Designing a nanobody against a Solanoideae disease resistance protein

The target is a disease resistance protein from Solanoideae, possibly a single domain of it: MMVLLDSRLTEDPMPILGMLTNLRNLKFFRAYEGKEITCSDNSFSQLEILRLDCLENLERWHLATSAMPHIKGFAIHRCPKLKEIPERMKEVKITPFR

The starting nanobody, numbered sequentially along its chain, is: EVQLVESGGGLVQPGRSLTLSCAASGFTVSDYIMGWYRQAPGKQRELVAAIGDELTYYIDSVRGRFTISRDNAKNSIYLQMNSLRPEDTALYYCARFVISARRSYLGTYWGQGTQVTVSS

The predicted pose of the binder on its target:
């Protein structure tokens, strides 16, 4: 499990985190202050659970068709400027937010 | 001591090619995600390309023109830059990514950079 708590990154961490071949669980809490995140082709190959919380400025999430091929659970809270999540993520089972 | 030393920059005409090199010391490049950043005058530094165990990443403006590679025997990474454009003019930095889930930290170590100038 990886948890980015209060990191307040200004650069999108997803291109780098998506290269981690052993990452199964990822939680963001106030971790990124930018407007966009990008999940590239074939990235997050082992990711099963994603939780996004308090990404105050996030407006756009670009999710490649082949990204997160094993995603099983998703939660998003307090991302007020993100009006729509990627279509594929609407079909993912909602996990408890802890 | 960790060091990243970039080389291979220069002045070239549009459409030409350059190969950037980054020699690393103080660590093994294959143990880390490595990358190239660039910073043009008056602009923020941007990630250009990254390489991990099985994946490469490129920003859209360089996809198909630039190729990142790694030579573990020389403890080095490279950026092959083909079909160069004036907009590729920048100071190019080699980077090592440091990721610590326990500290909630994603950090980047940069070298001093090598200048690429694309002009007629």
């Amino acid at each position: 499990m990886m948890v980015l708590l209060d990191s307040r990154l200004t650069e999108d961490p997803m291109p780098i985190l998506g290269m981690l071949t052993n990452l199964r669980n990822l939680k963001f809490f106030r971790a990124y202050e930018g407007k966009e995140i990008t999940c590239s082709d074939n990235s997050f190959s082992q990711l099963e659970i994603l939780r996004l919380d308090c990404l105050e400025n996030l407006e756009r999430w670009h999710l490649a068709t082949s990204a997160m091929p094993h995603i099983k659970g998703f939660a998003i809270h307090r991302c007020p400027k993100l009006k729509e999540i990627p279509e594929r993520m609407k079909e993912v089972k909602i996990t408890p937010f802890r | 001591e960790v060091q990243l030393v970039e080389s291979g920059g220069g002045l070239v005409q549009p459409g030409r090619s350059l190969t950037l090199s980054c020699a690393a010391s103080g660590f093994t490049v294959s143990d880390y995600i490595m990358g190239w950043y660039r910073q043009a005058p008056g602009k923020q530094r941007e990630l250009v390309a990254a390489i991990g165990d099985e994946l490469t990443y490129y920003i859209d403006s360089v996809r198909g023109r630039f190729t990142i590679s790694r030579d573990n025997a020389k403890n080095s990474i490279y950026l092959q830059m083909n079909s160069l454009r004036p907009e590729d003019t920048a100071l190019y930095y080699c980077a090592r990514f440091v990721i610590s889930a326990r500290r909630s930290y994603l950090g980047t170590y940069w070298g001093q950079g090598t200048q690429v100038t694309v002009s007629s």

Every structure described here, and every gain, loss or tie, is a computational estimate rather than a measurement.

Where does a mutant with S to N at position 104 and L to Y at position 106, both in CDR3, land relative to the starting nanobody? Above it in predicted binding, so it becomes the working design. N104 keeps serine's hydrogen bond to the backbone of target V3 and adds packing against that residue. L106 meets only target P13, whereas Y106 spreads across L4, L9, P13, I16 and L17. Binder L47 also gains contact with target I16, and binder Y57 with target S40. A broad ring plausibly suits the hydrophobic patch under position 106, though neither substitution can be credited alone.

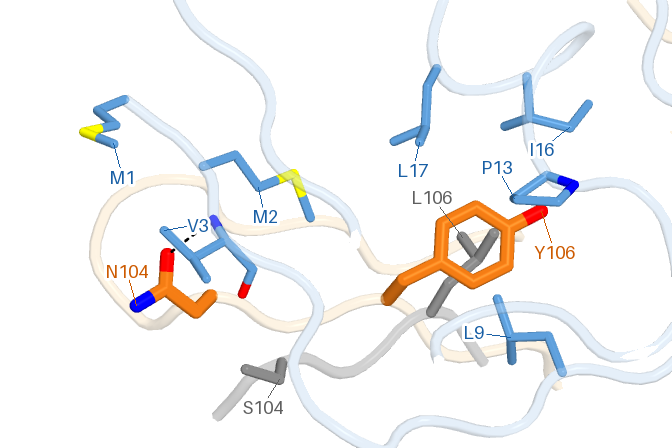
S to N at position 104 and L to Y at position 106 are shown with old side chains gray, new ones orange, and target residues, including V3, P13 and I16, blue. The close-ups each come from a single predicted structure, whose polar contacts are dashed; only those that persist from model to model count as bonds in the text.

With N to F at position 104 and Y to L at position 106, is the mutant a tighter or a looser binder than the working design? Looser, by prediction. F104 still lies against target V3 and its backbone hydrogen-bonds to target S7, but the bond to V3 is gone. The smaller L106 gives up target L4 and L17. Either loss could matter, and neither substitution is kept.

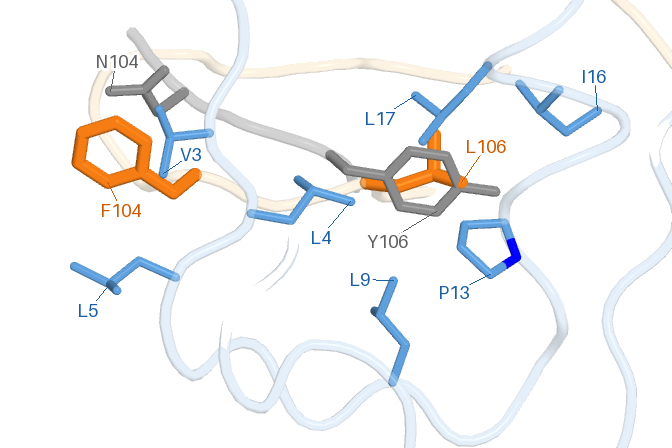
N to F at position 104 and Y to L at position 106 appear with target V3, L4, P13 and L17.

Does F to H at position 97, in CDR3, improve complementarity with the target? Yes, predicted binding improves, and H97 joins the working design. Both rings rest on target I16, while binder framework residue W110 now meets target E11. Histidine may suit this spot because it preserves a flat ring while offering a more polar edge.

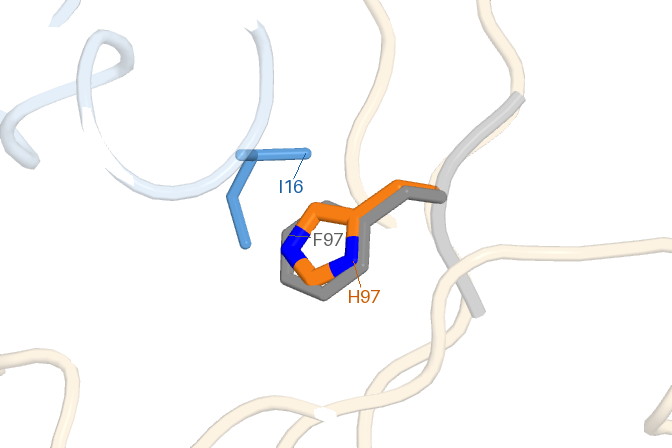
F to H at position 97 is shown beside target I16.

Where does a mutant with G to L at position 52, in CDR2, and N to F at position 104 land? Below the working design in predicted binding, so it is set aside. L52 turns a glancing contact with target M19 into real packing, but F104 again lacks the hydrogen bond to target V3, and binder L55 leaves target N42. The added hydrophobic contact may not repay those losses.

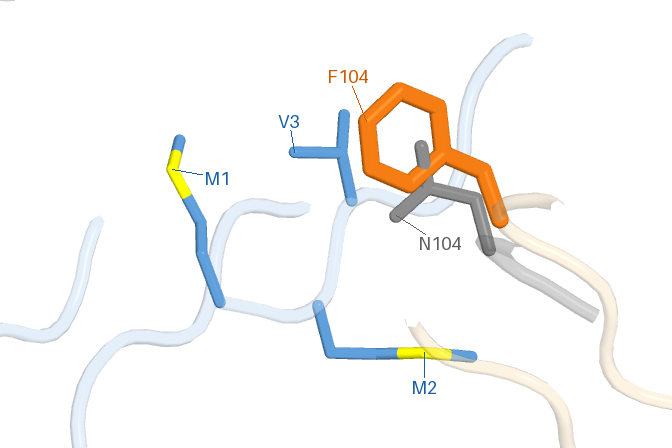
N to F at position 104 is shown with target M1, M2 and V3.

Do I to V at position 99, in CDR3, and N to L at position 104 make a tighter or a looser binder? A far looser one is predicted, and both are dropped. V99 keeps target M2 and L20 and adds L17. L104, however, loses target V3 and only grazes L5, while binder Y106 slips off target L4. The contacts point to position 104 as the likelier cause.

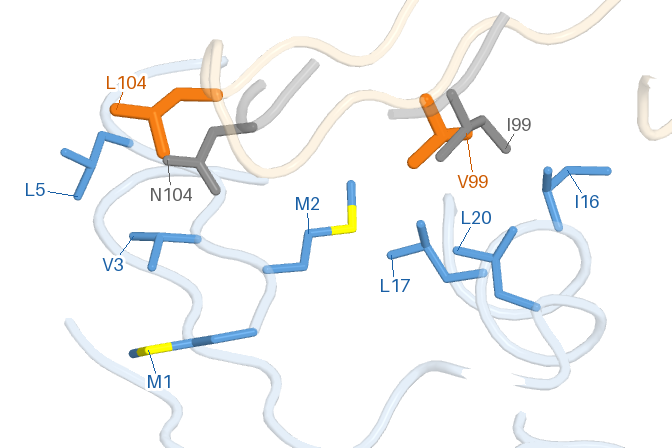
I to V at position 99 and N to L at position 104 appear with target M2, V3, L5 and L20.

Do L to K at position 55 in CDR2, H to Y at position 97 and N to P at position 104 improve the fit? No, computed binding worsens greatly, and the working design stands. K55 retains target M19 and hydrogen-bonds to the backbone of target N42, while Y97 stays on target I16. Proline, which cannot donate a hydrogen bond, leaves target V3 for L4, L5 and S7. Binder L47, Y57 and A101 also lose contacts. Proline may reshape the loop, but its effect is not isolated.

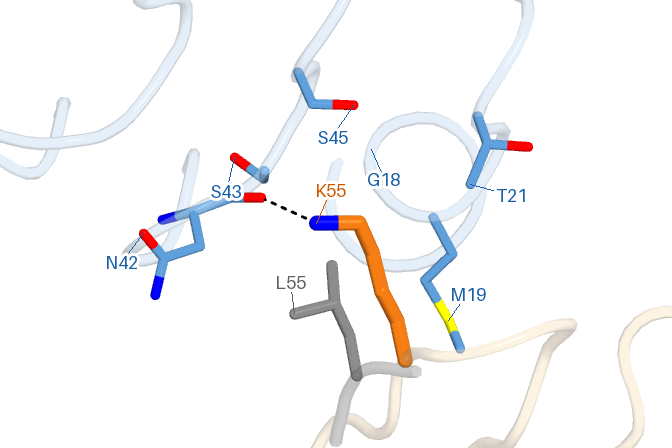
L to K at position 55 is shown with target M19, T21 and N42.

Where does Y to L at position 57, in CDR2, land relative to the working design? About on par in predicted binding, so tyrosine stays. Y57 covers target P15 and S40, whereas L57 covers P15 and M19, and binder L55 loses target N42. This looks like an even trade, with either side chain supplying a nonpolar surface for P15.

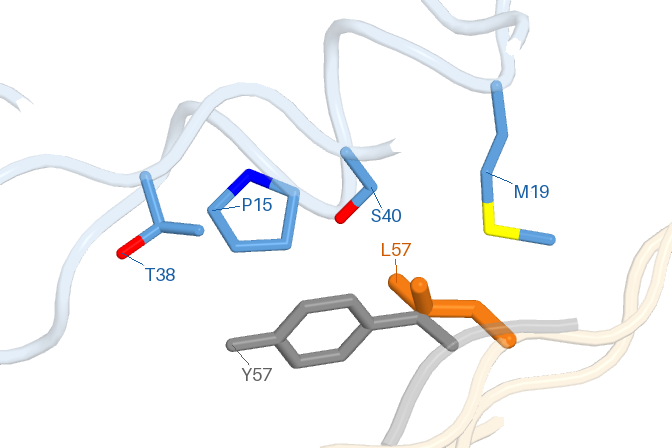
Y to L at position 57 is shown with target P15, M19 and S40.

Is a mutant with G to R at position 52, plus A to I at position 101 and G to K at position 107 in CDR3, tighter or looser? It is predicted to be tighter, and all three enter the working design. Where glycine hardly reaches target M19, R52 lies against it and hydrogen-bonds to its backbone. A101 meets only target M2, but the larger I101 reaches M1, M2, L20, N22 and L23, a mostly hydrophobic cluster. Position 107 has no lasting contact before or after. Binder R45 gains target E11, while binder L55 and I99 lose target N42 and L20, respectively. R52 and I101 are plausible contributors, though the gain belongs to the trio.

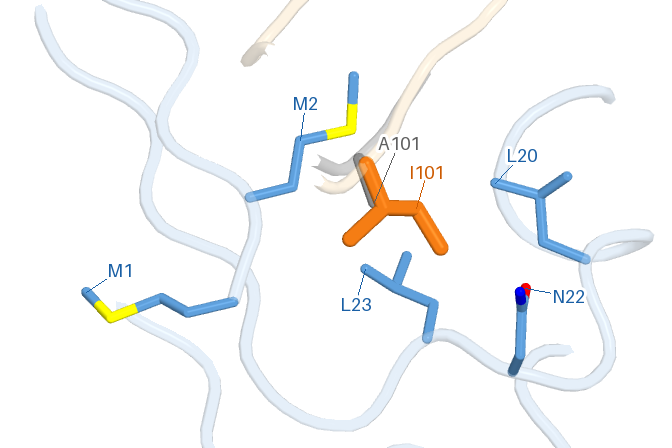
A to I at position 101 is shown among target M1, M2, L20, N22 and L23.

Does I to V at position 99, on its own, improve complementarity? No, modelled binding is essentially unchanged, and isoleucine remains. The shorter side chain exchanges target M2 for L20, one hydrophobic partner for another. This tolerance supports the inference that leucine at 104 is the costly half of the earlier pair.

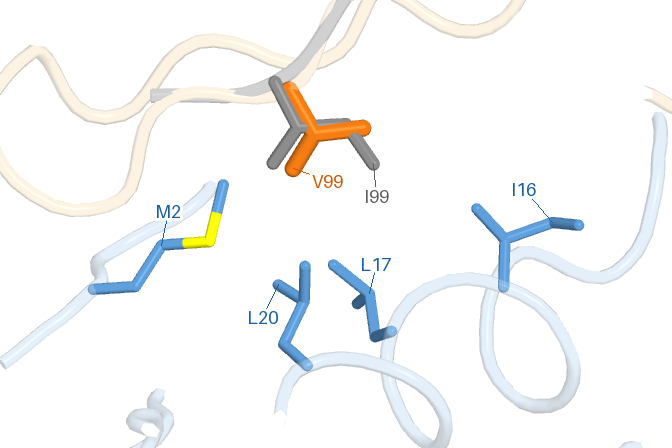
I to V at position 99 is shown with target M2, I16, L17 and L20.

Where does a mutant with E to D at position 54 in CDR2, H to F at position 97 and Y to I at position 105 in CDR3 land? Below the working design, by prediction, and it is discarded. Neither acid at 54 holds a steady contact, and both residues at 105 merely brush target M2. F97 keeps target I16, but binder W110 loses target E11. That mirrors the earlier gain with histidine, suggesting that the reversal is responsible.

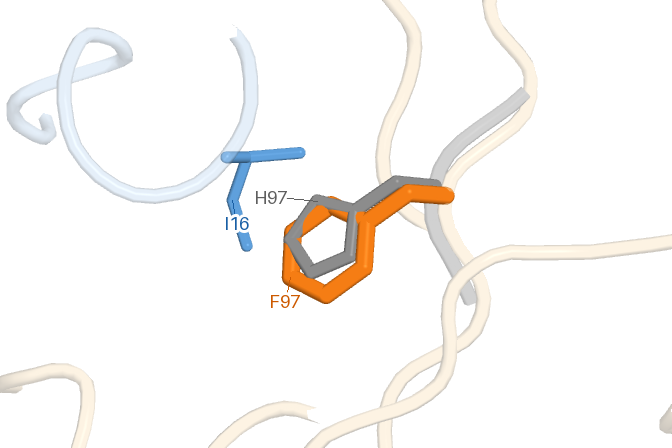
H to F at position 97 is shown beside target I16.

Do Y to I at position 57 and H to D at position 97 tighten or loosen binding? They are predicted to loosen it sharply, and neither is kept. Y57 and H97 normally cover target P15, S40 and I16, but this mutant cannot be placed reliably on the target, so contacts cannot explain the result. One possibility is that a short, charged aspartate is a poor neighbor for I16.

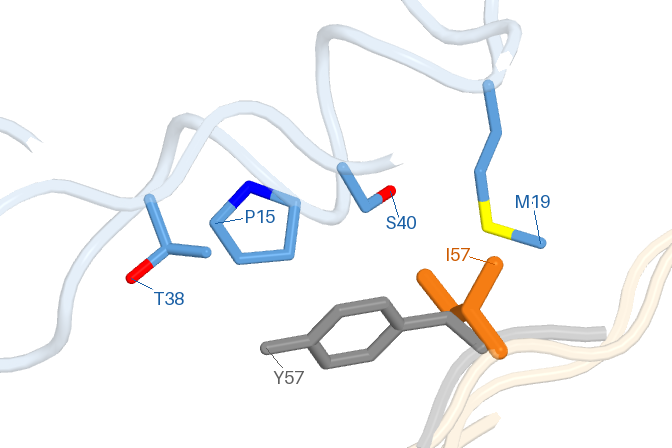
Y to I at position 57 is laid onto the working design's pose, with target P15, M19 and S40.

Do A to M at position 50 and R to V at position 52, both in CDR2, improve the fit? No, predicted binding worsens, so A50 and R52 remain. M50 adds target I16 to alanine's contact with M19, but V52 loses the backbone hydrogen bond and scarcely reaches M19. Binder I33 also loses target M19, and binder Y57 loses target P15. The missing bond, crowding by methionine, or both may be at work.

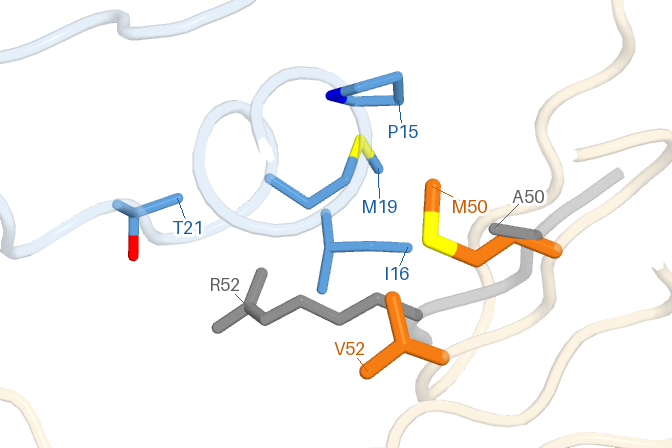
A to M at position 50 and R to V at position 52 appear with target P15, I16 and M19.

Where do L to I at position 55 and I to V at position 99 leave the mutant? Roughly level with the working design in computed binding, and it is not adopted. I55 rests on target M19 as leucine does, while V99 replaces firm contact with target M2 by light touches on M2, I16, L17 and L20. Both sites seem to accept a similar aliphatic residue.

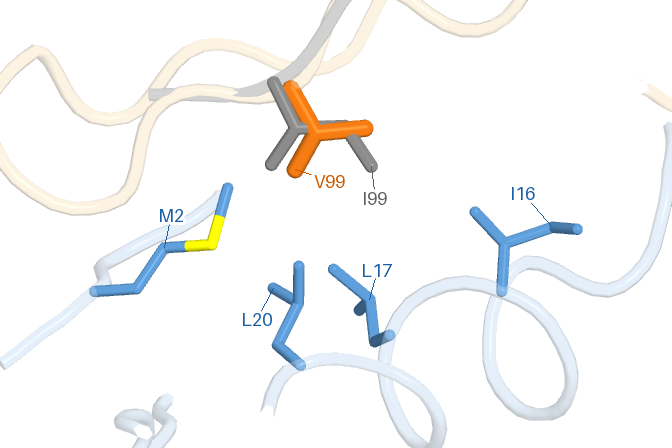
I to V at position 99 appears among target M2, I16, L17 and L20.

Is a mutant with H to I at position 97 and Y to T at position 105 tighter or looser? Much looser, by prediction, and the working design holds. I97 still meets target I16, and T105 skims target M2 as tyrosine does. Binder R45 loses target E11, while binder I99 gains target L20. These small shifts do not readily explain so large a drop.

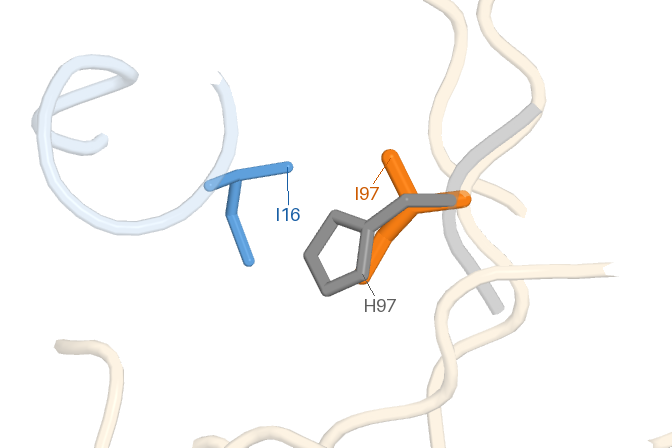
H to I at position 97 is shown beside target I16.

Do L to G at position 55, I to V at position 99 and Y to L at position 106 improve complementarity? No, expected binding worsens, and none is retained. Glycine all but abandons target M19, V99 swaps target M2 for L20, and L106 keeps only P13 and L17 of tyrosine's target patch. Since valine alone is neutral, reduced hydrophobic coverage at 55 or 106 is the probable cost.

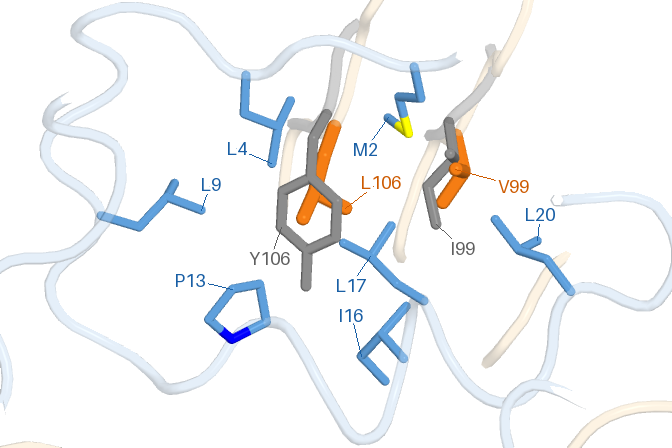
I to V at position 99 and Y to L at position 106 appear with target M2, P13, L17 and L20.

Where does a mutant with Y to Q at position 57 and Y to R at position 106 land? Far below the working design in predicted binding, so it is dropped. Q57 leaves target P15 and S40 for M19. R106 abandons tyrosine's whole patch and meets only target M2, and binder Y37, R45 and W110 all lose their packing against target E11. A charged side chain probably suits that nonpolar patch poorly, although glutamine may contribute too.

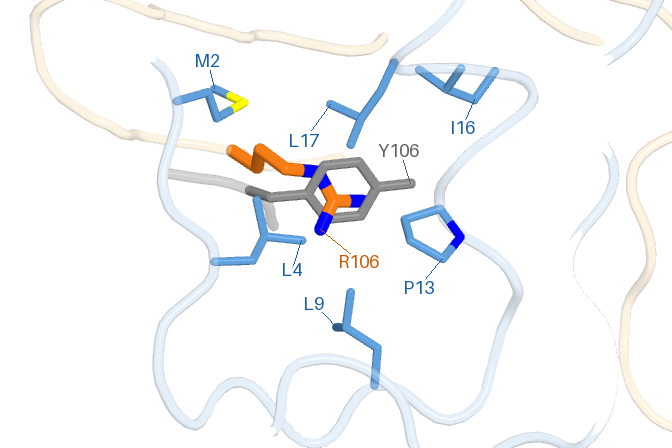
Y to R at position 106 is shown with target M2, L4, L9, P13, I16 and L17.

Does N to L at position 104, alone, give a tighter or a looser binder? A looser one is predicted, so asparagine stays. Leucine loses both the hydrogen bond and the packing with target V3 and finds no stable replacement, while binder Y106 loses target L4. The two side chains are similar in size, which suggests that the amide matters, perhaps by holding the loop against the target's strand.

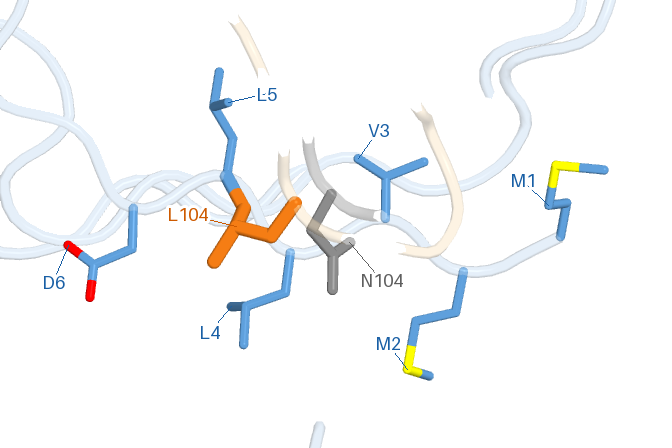
N to L at position 104 is shown with target M2, V3, L4 and L5.

The best design overall, predicted to bind far better than the start, carries the substituted residues R52, H97, I101, N104, Y106 and K107: EVQLVESGGGLVQPGRSLTLSCAASGFTVSDYIMGWYRQAPGKQRELVAAIRDELTYYIDSVRGRFTISRDNAKNSIYLQMNSLRPEDTALYYCARHVISIRRNYYKTYWGQGTQVTVSS

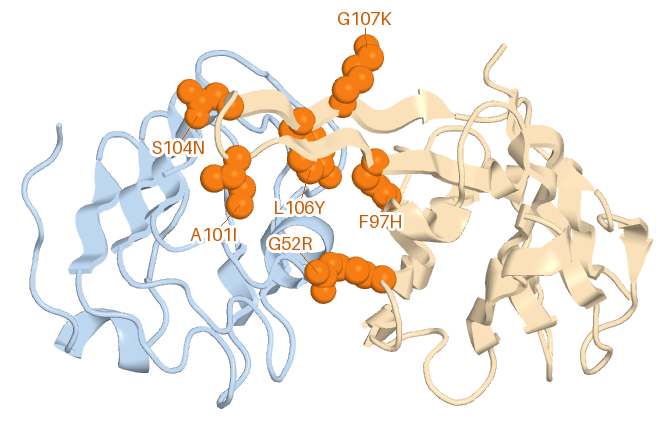
The final complex is shown with the target pale blue, the binder pale orange and side chains that differ from the start as orange spheres.

The predictions favor a binder that covers this target's hydrophobic surface and hydrogen-bonds to its backbone. In CDR3, that means tyrosine at 106 over target L4, L9, P13, I16 and L17, asparagine at 104 for the backbone of target V3, and histidine at 97 against target I16. Isoleucine at 101, spanning target M2 and L20, and arginine at 52, bonding to target M19, are favored as part of a group with K107, which has no evident contact role. Binder I33, A50 and L55 surround target M19, binder L47 and Y57 cover target P15, and framework Y37, R45 and W110 gather at target E11, with R45 forming a salt bridge.

Isoleucine at 55, leucine at 57 and valine at 99 are tolerated without predicted gain. The clearest things to avoid are trading the amide at 104 for a hydrophobic side chain and returning to phenylalanine at 97. Other replacements tried at 97, leucine or arginine at 106, valine at 52 and glycine at 55 also look unfavorable, though that evidence comes only from mutants with several substitutions.